Designing a nanobody against the enamine deaminase RidA

The target is the enamine deaminase RidA from Hyphomicrobiales: MMLERLNPASAPQPASAYSQAVAHSAGARRLVLSGQIGMTPGGEIVEGLEAQISQAFANFMAIVNAAGLGPEHVVKIVVYMVAGGDVAAYRRIRDKVFGAYPPASTYVVVAGLADPRFLFEVEGEAVG

The starting binder is a nanobody of 119 residues: EVQLVESGGGVVQPGGSLRLSCAASGFAIENIIMYWYRQAAGIERELIASIFPFGITAYVDSVKGRFTISRDNSENTMYLQMNSLRAEDTGLYYCAAFDFWSPQGTLYWGQGTLVTVSS

Predicted starting complex, target first:
């Protein structure tokens, strides 16, 4: 199943490698993911922002792959970055995860996450 | 099938160095996350170093500056360079791999290699 990625000239161009909209057909199976943090499958919190971003995206993709889907099926991500975070580091890691398949994206700076040690969280959804 | 085999453990004096290896077979290590854990007698296994795709690494404070995690994709092998070793670094060292691209999403473990730091 191929998603339709839209960046119409009538709206601003994306500021980085995401899509302004992603469209899909009615009736497709929908996967809605819980937010993923920088925690290993064993429950350890990795140290450092870039490590937490990488681990969170790995957890996200493990869930997507468990559903038989890949990065090309991801419709939308929502990113929560604790204040003082490095958006350029996030963008580099995101771009390598999604490659040619930029999802729709929201990025929000937050005062904190569920535990003060969490620096980054990503949620989203996929279709297929 | 998937295997992780650690080597390079041994006996070393305080202040010395060792290089641990973790040879992987059954999957490519380039685009997954790999870890080093250690377990001292009577203590829970602890994560000490992590290596992520694209050169990102992380360390716990107790080893930062003394240990370096790296990997060689052509040899399909991860390494832990341990310098300035201390008695408290004694323990079994395990490598682990998180293959988040597989449908099982399995965390694979090696069998461990013993490091003893003693005078």
């Amino acid at each position: 199943m191929m998603l339709e990625r839209l960046n119409p000239a009538s709206a601003p161009q994306p500021a980085s490698a995401y899509s302004q909209a992603v469209a899909h057909s009615a009736g497709a199976r929908r996967l809605v993911l819980s937010g993923q943090i920088g925690m290993t499958p064993g429950g350890e919190i990795v140290e450092g922002l870039e490590a937490q971003i990488s681990q969170a995206f790995a957890n996200f993709m493990a869930i997507v792959n468990a559903a038989g889907l890949g990065p090309e099926h991801v419709v939308k991500i929502v990113v929560y970055m604790v204040a003082g975070g490095d958006v350029a580091a996030y963008r580099r890691i995101r771009d390598k995860v999604f490659g040619a398949y930029p999802p729709a994206s929201t990025y929000v700076v937050v005062a904190g996450l569920a535990d003060p040690r969490f620096l980054f969280e990503v949620e989203g959804e996929a279709v297929g | 099938e998937v295997q992780l085999v650690e080597s390079g453990g041994g006996v070393v004096q305080p202040g010395g160095s060792l290089r641990l290896s973790c040879a992987a077979s059954g999957f490519a290590i380039e685009n997954i996350i790999m870890y080093w854990y250690r377990q001292a007698a009577g203590i829970e296994r602890e994560l000490i170093a992590s290596i992520f795709p694209f050169g990102i690494t992380a360390y716990v404070d107790s080893v930062k500056g003394r240990f370096t995690i790296s990997r060689d994709n052509s040899e399909n092998t991860m390494y832990l360079q341990m310098n300035s070793l201390r008695a408290e670094d004694t323990g079994l060292y395990y490598c682990a791999a998180f293959d988040f691209w597989s449908p099982q999403g399995t965390l694979y473990w090696g069998q461990g290699t013993l490091v003893t730091v003693s005078s």

The site is mostly helical. Its center is the target helix running from Glu50 to Ala67, where small side chains (Ala51, Ser54, Ala58, Ala62, Ala66) lie among larger ones (Gln55, Asn59, Met61, Asn65). It is flanked by a loop bearing Thr40, Pro41, Glu44, Val46 and Glu47, and by another helix bearing Ile93, Lys96 and Val97. All structures and binding effects described here are computed, not measured.

In the starting complex, the binder's Tyr35 in CDR1 and its framework residues Tyr37 and Leu47 meet the target loop. Phe52, Phe54 and Ile56 in CDR2 cover the beginning of the central helix and the neighboring helix. Phe98, Phe100 and Trp101 in CDR3 lie farther along the central helix.

What does Y35K do in CDR1? The swap is predicted to impair binding severely. The binder's Tyr35 rests against target Thr40 and hydrogen bonds to Gln55, whereas the lysine design cannot be placed reliably on the target. A flexible, charged chain is probably a poor substitute for a ring that both packs and positions a hydroxyl. Tyr35 stays.

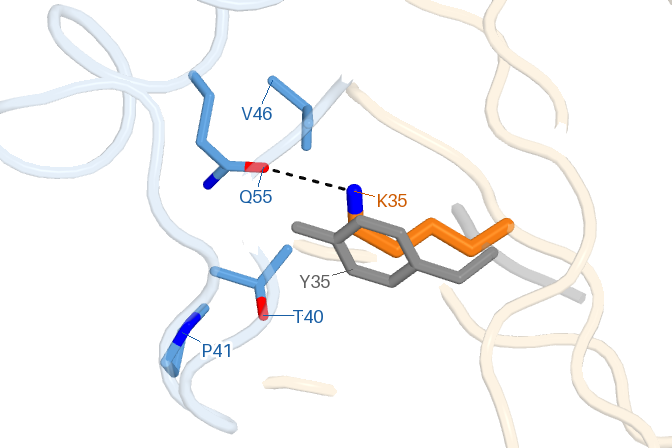
Y35K, with the old side chain in gray, the new one in orange, and target Thr40, Pro41, Val46 and Gln55 in blue. Throughout, dashed lines are the polar contacts of just the one model drawn; only those that persist from model to model count as bonds in the text.

How does W101H in CDR3 fare? It is predicted to be roughly neutral. The binder's Trp101 lies against target Met61 and makes a backbone hydrogen bond to Asn65, while histidine only grazes Asn65. Elsewhere, binder Phe54 gains contact with target Arg92 and Ile93, which may offset the loss. The starting design remains the best so far.

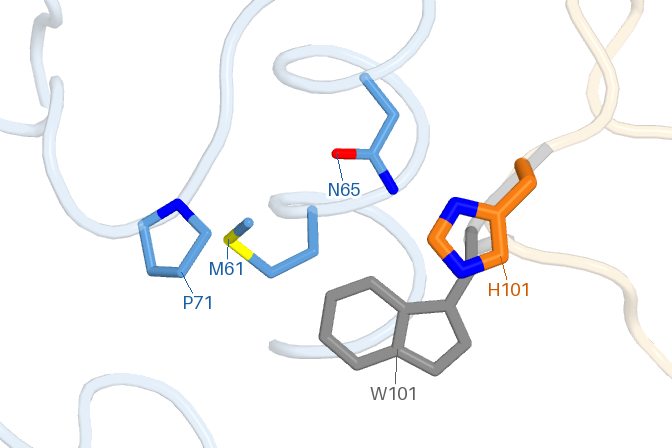
W101H beside target Met61, Asn65 and Pro71.

What happens with F98W, also in CDR3? This design is expected to be a much stronger binder than the start. Phenylalanine contacts target Pro41, Ala58 and Ala62, and tryptophan keeps these while also reaching Asn59. The short alanine side chains plausibly leave room for a broader ring to fill the space between helix and loop. F98W is carried forward.

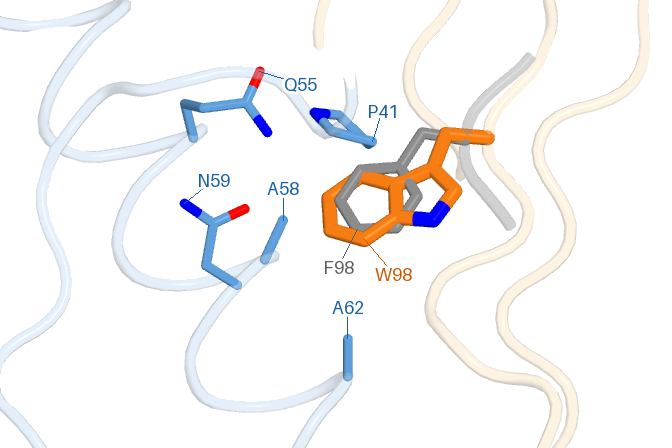
F98W among target Pro41, Gln55, Ala58, Asn59 and Ala62.

With Trp98 in place, what does I33T do in CDR1? The design scores below the best so far, and Ile33 is kept. Both side chains only brush target Gln55 and Ala58, and binder Phe100 even gains contact with target Met61. The contacts do not explain the drop.

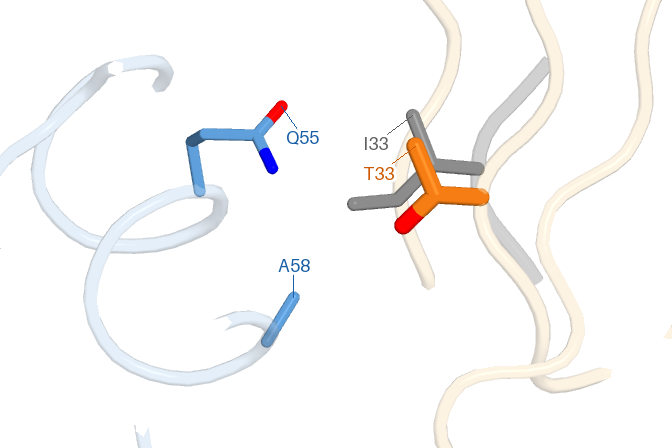
I33T next to target Gln55 and Ala58.

What is the effect of S102M in CDR3? By the model, the design is far less likely to bind. The binder's Ser102 sits at the edge of the interface, just touching target Asn65, and the longer methionine finds no lasting partner. It may add exposed hydrophobic surface or disturb the loop, but so small a contact change hardly accounts for so large a penalty. The swap is dropped.

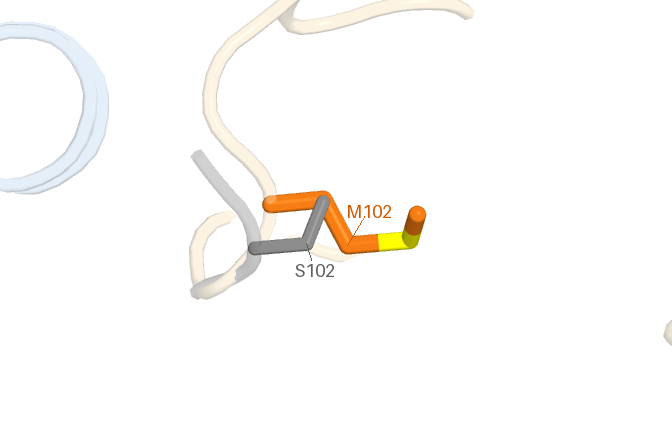
S102M, with no target residue near enough to be drawn.

How does W101N compare with the best design so far? It scores far below, so Trp101 stays. Tryptophan provides packing against target Met61 and the backbone hydrogen bond to Asn65, but with asparagine no dependable binding arrangement emerges. Since histidine is tolerated in the starting design, the complete loss of a ring may matter more than the reduction in size.

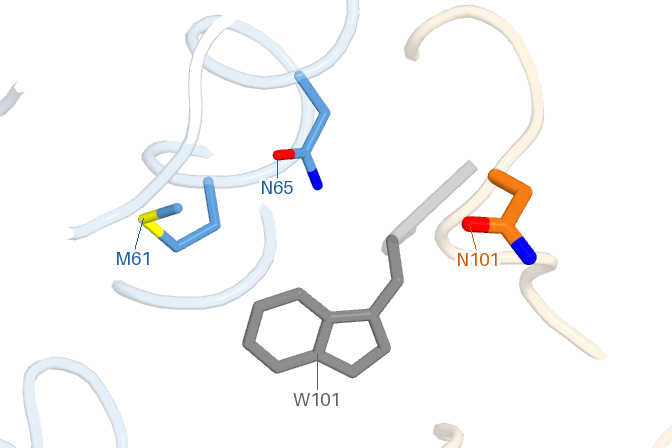
W101N laid onto the earlier design's pose, with target Met61 and Asn65.

What about removing a side chain, with S102G? The swap is predicted to be deleterious and is not kept. Glycine has the same faint contact with target Asn65 as serine, so the interface offers no explanation. One possibility is that glycine loosens CDR3, making its bound shape more costly to adopt.

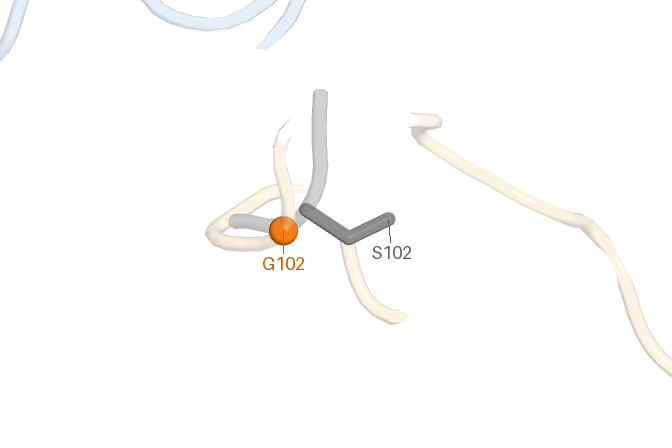
S102G, with no target residue close enough to show.

What does P103R do at the next position in CDR3? It is predicted to improve binding. Proline only skims target Asn65 and Ala66, whereas arginine settles against Ala66 near the end of the helix. No salt bridge appears, so the gain may come from packing by arginine's long side chain or from releasing proline's backbone constraint. The best design so far now carries F98W/P103R.

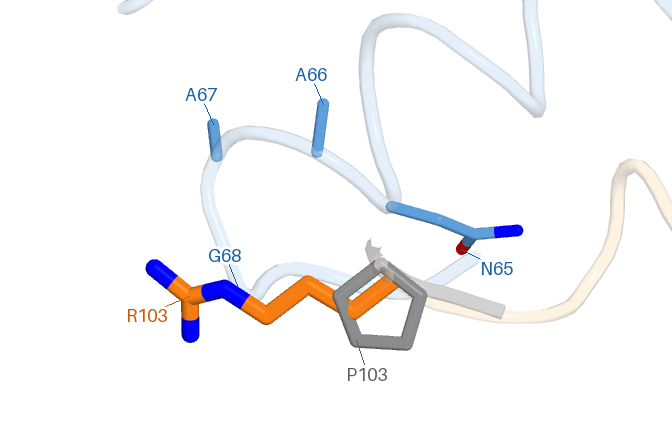
P103R beside target Asn65, Ala66, Ala67 and Gly68.

How does S102G fare with Arg103 as its neighbor? The design is expected to be a weaker binder, and Ser102 stays. As before, serine and glycine each make only glancing contact with target Asn65. The same result in both backgrounds suggests that serine serves the loop itself, whether or not a proline follows it.

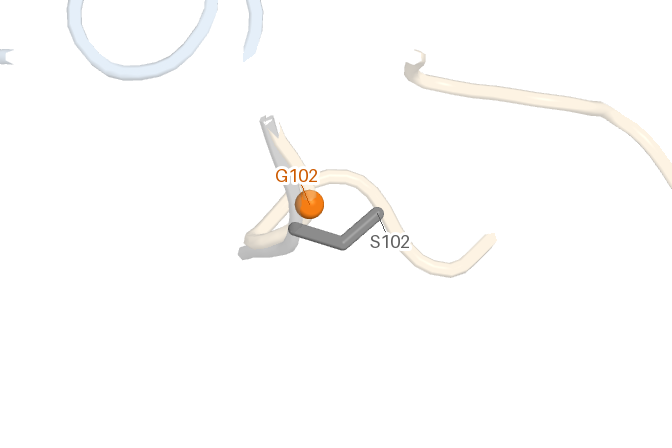
S102G in the Arg103 design, with no target residue near enough to appear.

What follows from F54N in CDR2? The swap is predicted to be strongly deleterious. The binder's Phe54 leans on target Lys96, whose hydrocarbon stem suits an aromatic ring, but asparagine holds no consistent contact. Other binder residues suffer too: Phe52 loses target Val46, Ile56 loses Ile93, and Arg103 loses Ala66. Such scattered losses suggest that Phe54 helps seat the whole nanobody, and it is retained.

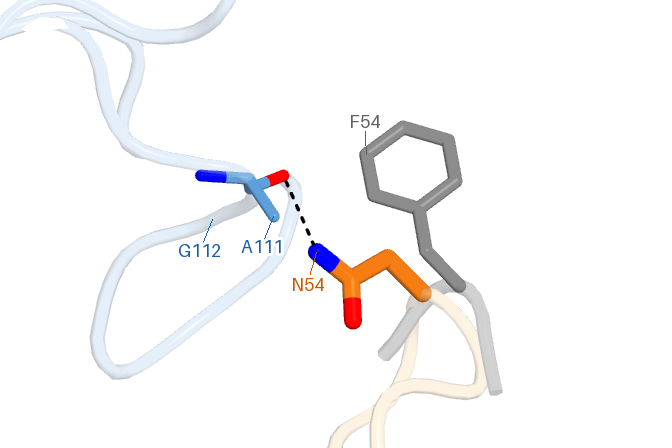
F54N with the old binder laid onto the new pose, showing target Ala111 and Gly112.

What does a different ring do at position 101, with W101F? This design scores far below the best so far and is set aside. Here Trp101 contacts target Val97 as well as Met61. Phenylalanine keeps Met61 and the backbone hydrogen bond to Asn65 but loses Val97. Reach is an incomplete explanation, because the smaller histidine is roughly neutral in the starting design. The ring NH shared by tryptophan and histidine may matter, or the position may become more demanding once F98W/P103R is present.

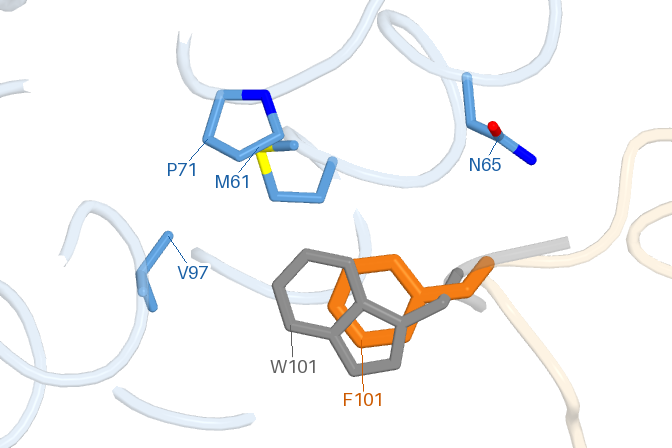
W101F among target Met61, Asn65, Pro71 and Val97.

How does R103F fare? The design is expected to be a much weaker binder, so Arg103 remains. Arginine's packing against target Ala66 gives way to slight contact with Asn65 and Ala66, much as with proline. A flexible chain with a water-loving tip may fit this helix end better than either rigid, nonpolar residue.

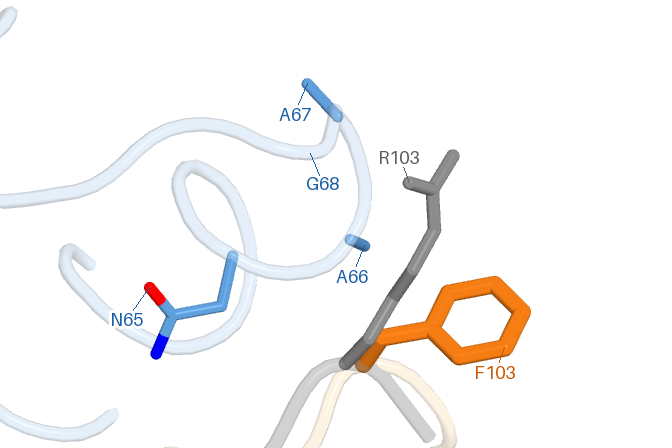
R103F beside target Asn65, Ala66, Ala67 and Gly68.

What is the effect of F100M in CDR3? It is predicted to impair binding greatly. The binder's Phe100 spans target Ala58, Met61 and Ala62. Methionine retains the alanines and the backbone hydrogen bond to Asn65 but gives up Met61. Hydrophobicity alone seems insufficient, and a flat ring probably covers this face of the helix better. Phe100 is kept.

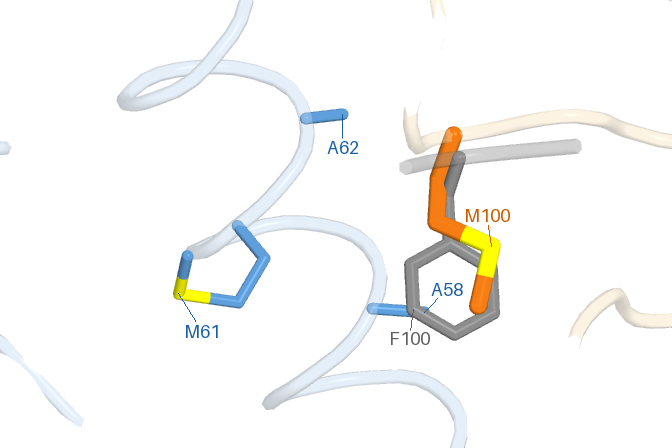
F100M against target Ala58, Met61 and Ala62.

What happens with S50A in CDR2? The swap is predicted to be beneficial. Serine only just reaches target Val46, and alanine has no persistent target contact, so no new interaction explains the gain. Removing a hydroxyl near a nonpolar surface may lower the cost of shedding water, or alanine may support CDR2 better. The best design so far becomes S50A/F98W/P103R.

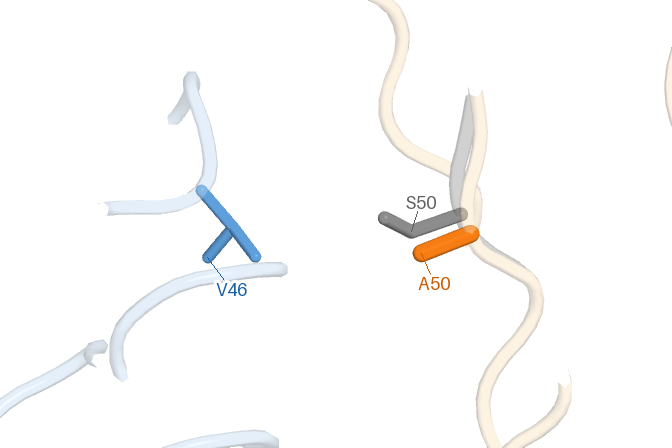
S50A near target Val46.

What does W98S do to this design? By the model, it is much less likely to bind, and Trp98 stays. Tryptophan fits against target Pro41, Ala58, Asn59 and Ala62, while the serine design yields no trustworthy complex. Together with F98W, this suggests that the position rewards a large aromatic surface, which a small polar residue cannot supply.

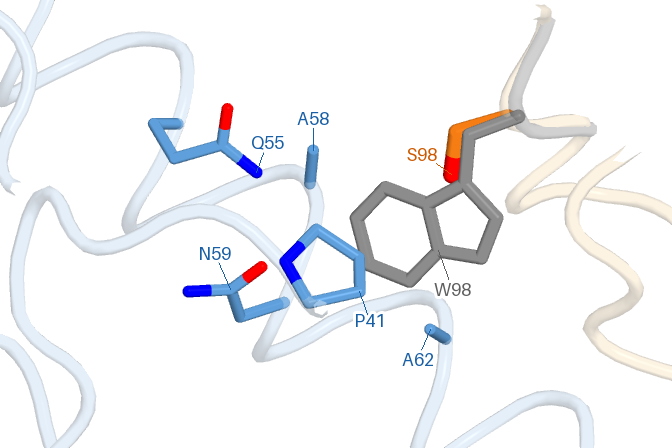
W98S among target Pro41, Gln55, Ala58, Asn59 and Ala62.

How does I33L in CDR1 compare? It scores below the best design so far and is not adopted. Leucine presses against target Gln55 and Ala58, which isoleucine touches only lightly, so closer contact does not guarantee a better prediction. Threonine keeps isoleucine's branching near the backbone and leucine keeps its hydrophobicity, yet neither matches it. The position may need both properties.

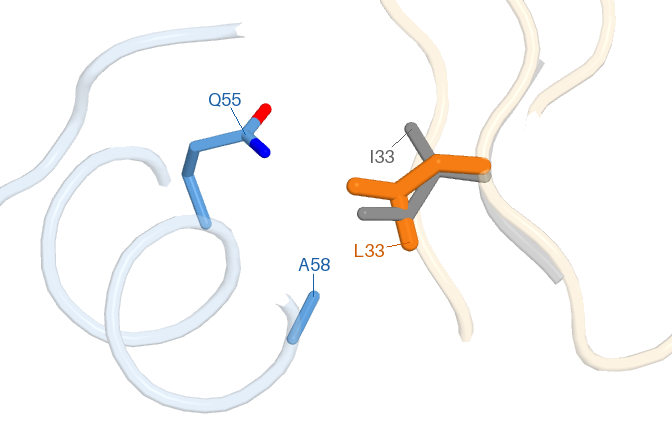
I33L next to target Gln55 and Ala58.

What is the effect of F52A in CDR2? The design is expected to be a far weaker binder, so Phe52 is retained. Its ring nestles among target Val46, Ala51, Ser54 and Gln55, and with alanine the nanobody's placement becomes uncertain. A methyl group presumably cannot fill the space where the target's loop meets its helix.

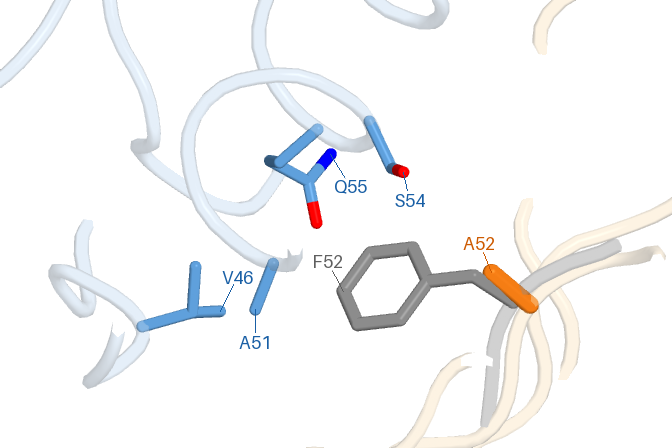
F52A laid onto the earlier design's pose, with target Val46, Ala51, Ser54 and Gln55.

The best design overall carries S50A/F98W/P103R. It scores far above the starting nanobody, and its interface is predicted with confidence.

Its sequence is: EVQLVESGGGVVQPGGSLRLSCAASGFAIENIIMYWYRQAAGIERELIAAIFPFGITAYVDSVKGRFTISRDNSENTMYLQMNSLRAEDTGLYYCAAWDFWSRQGTLYWGQGTLVTVSS

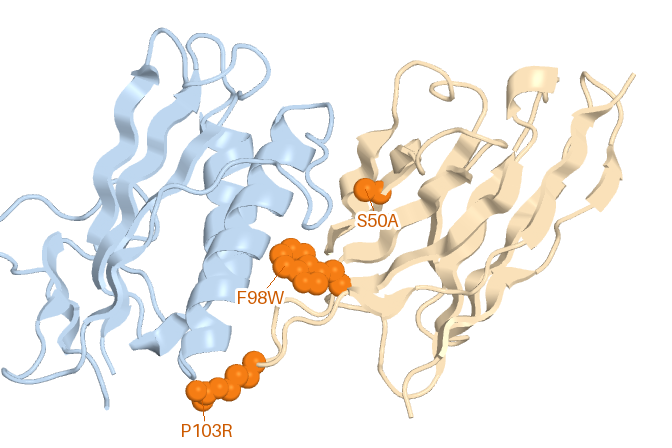
The whole final complex, with the target in pale blue, the binder in pale orange and the S50A/F98W/P103R side chains as orange spheres.

Against this target, the predictions favor aromatic side chains laid along the alanine-rich helix. In the binder's CDR3, that means tryptophan at 98 between target Pro41 and the helix, phenylalanine at 100 over Ala58 and Met61, and tryptophan at 101 on Met61, with positions 100 and 101 making backbone hydrogen bonds to Asn65. In CDR2, it means Phe52 between target Val46 and the helix, and Phe54 against Lys96. In CDR1, Tyr35 combines a ring on target Thr40 with a hydrogen bond to Gln55. The binder's Tyr37, Leu47 and Ile56 also make contact, and its Asp61 lies near the like-charged target Glu47, but these positions are untested.

Around that core, the predictions favor arginine at binder position 103, alanine at 50, serine at 102 and isoleucine at 33, although contacts say little about the last three. They disfavor trading the interface rings for small or flexible side chains, placing phenylalanine at 101 or 103, and placing glycine or methionine at 102.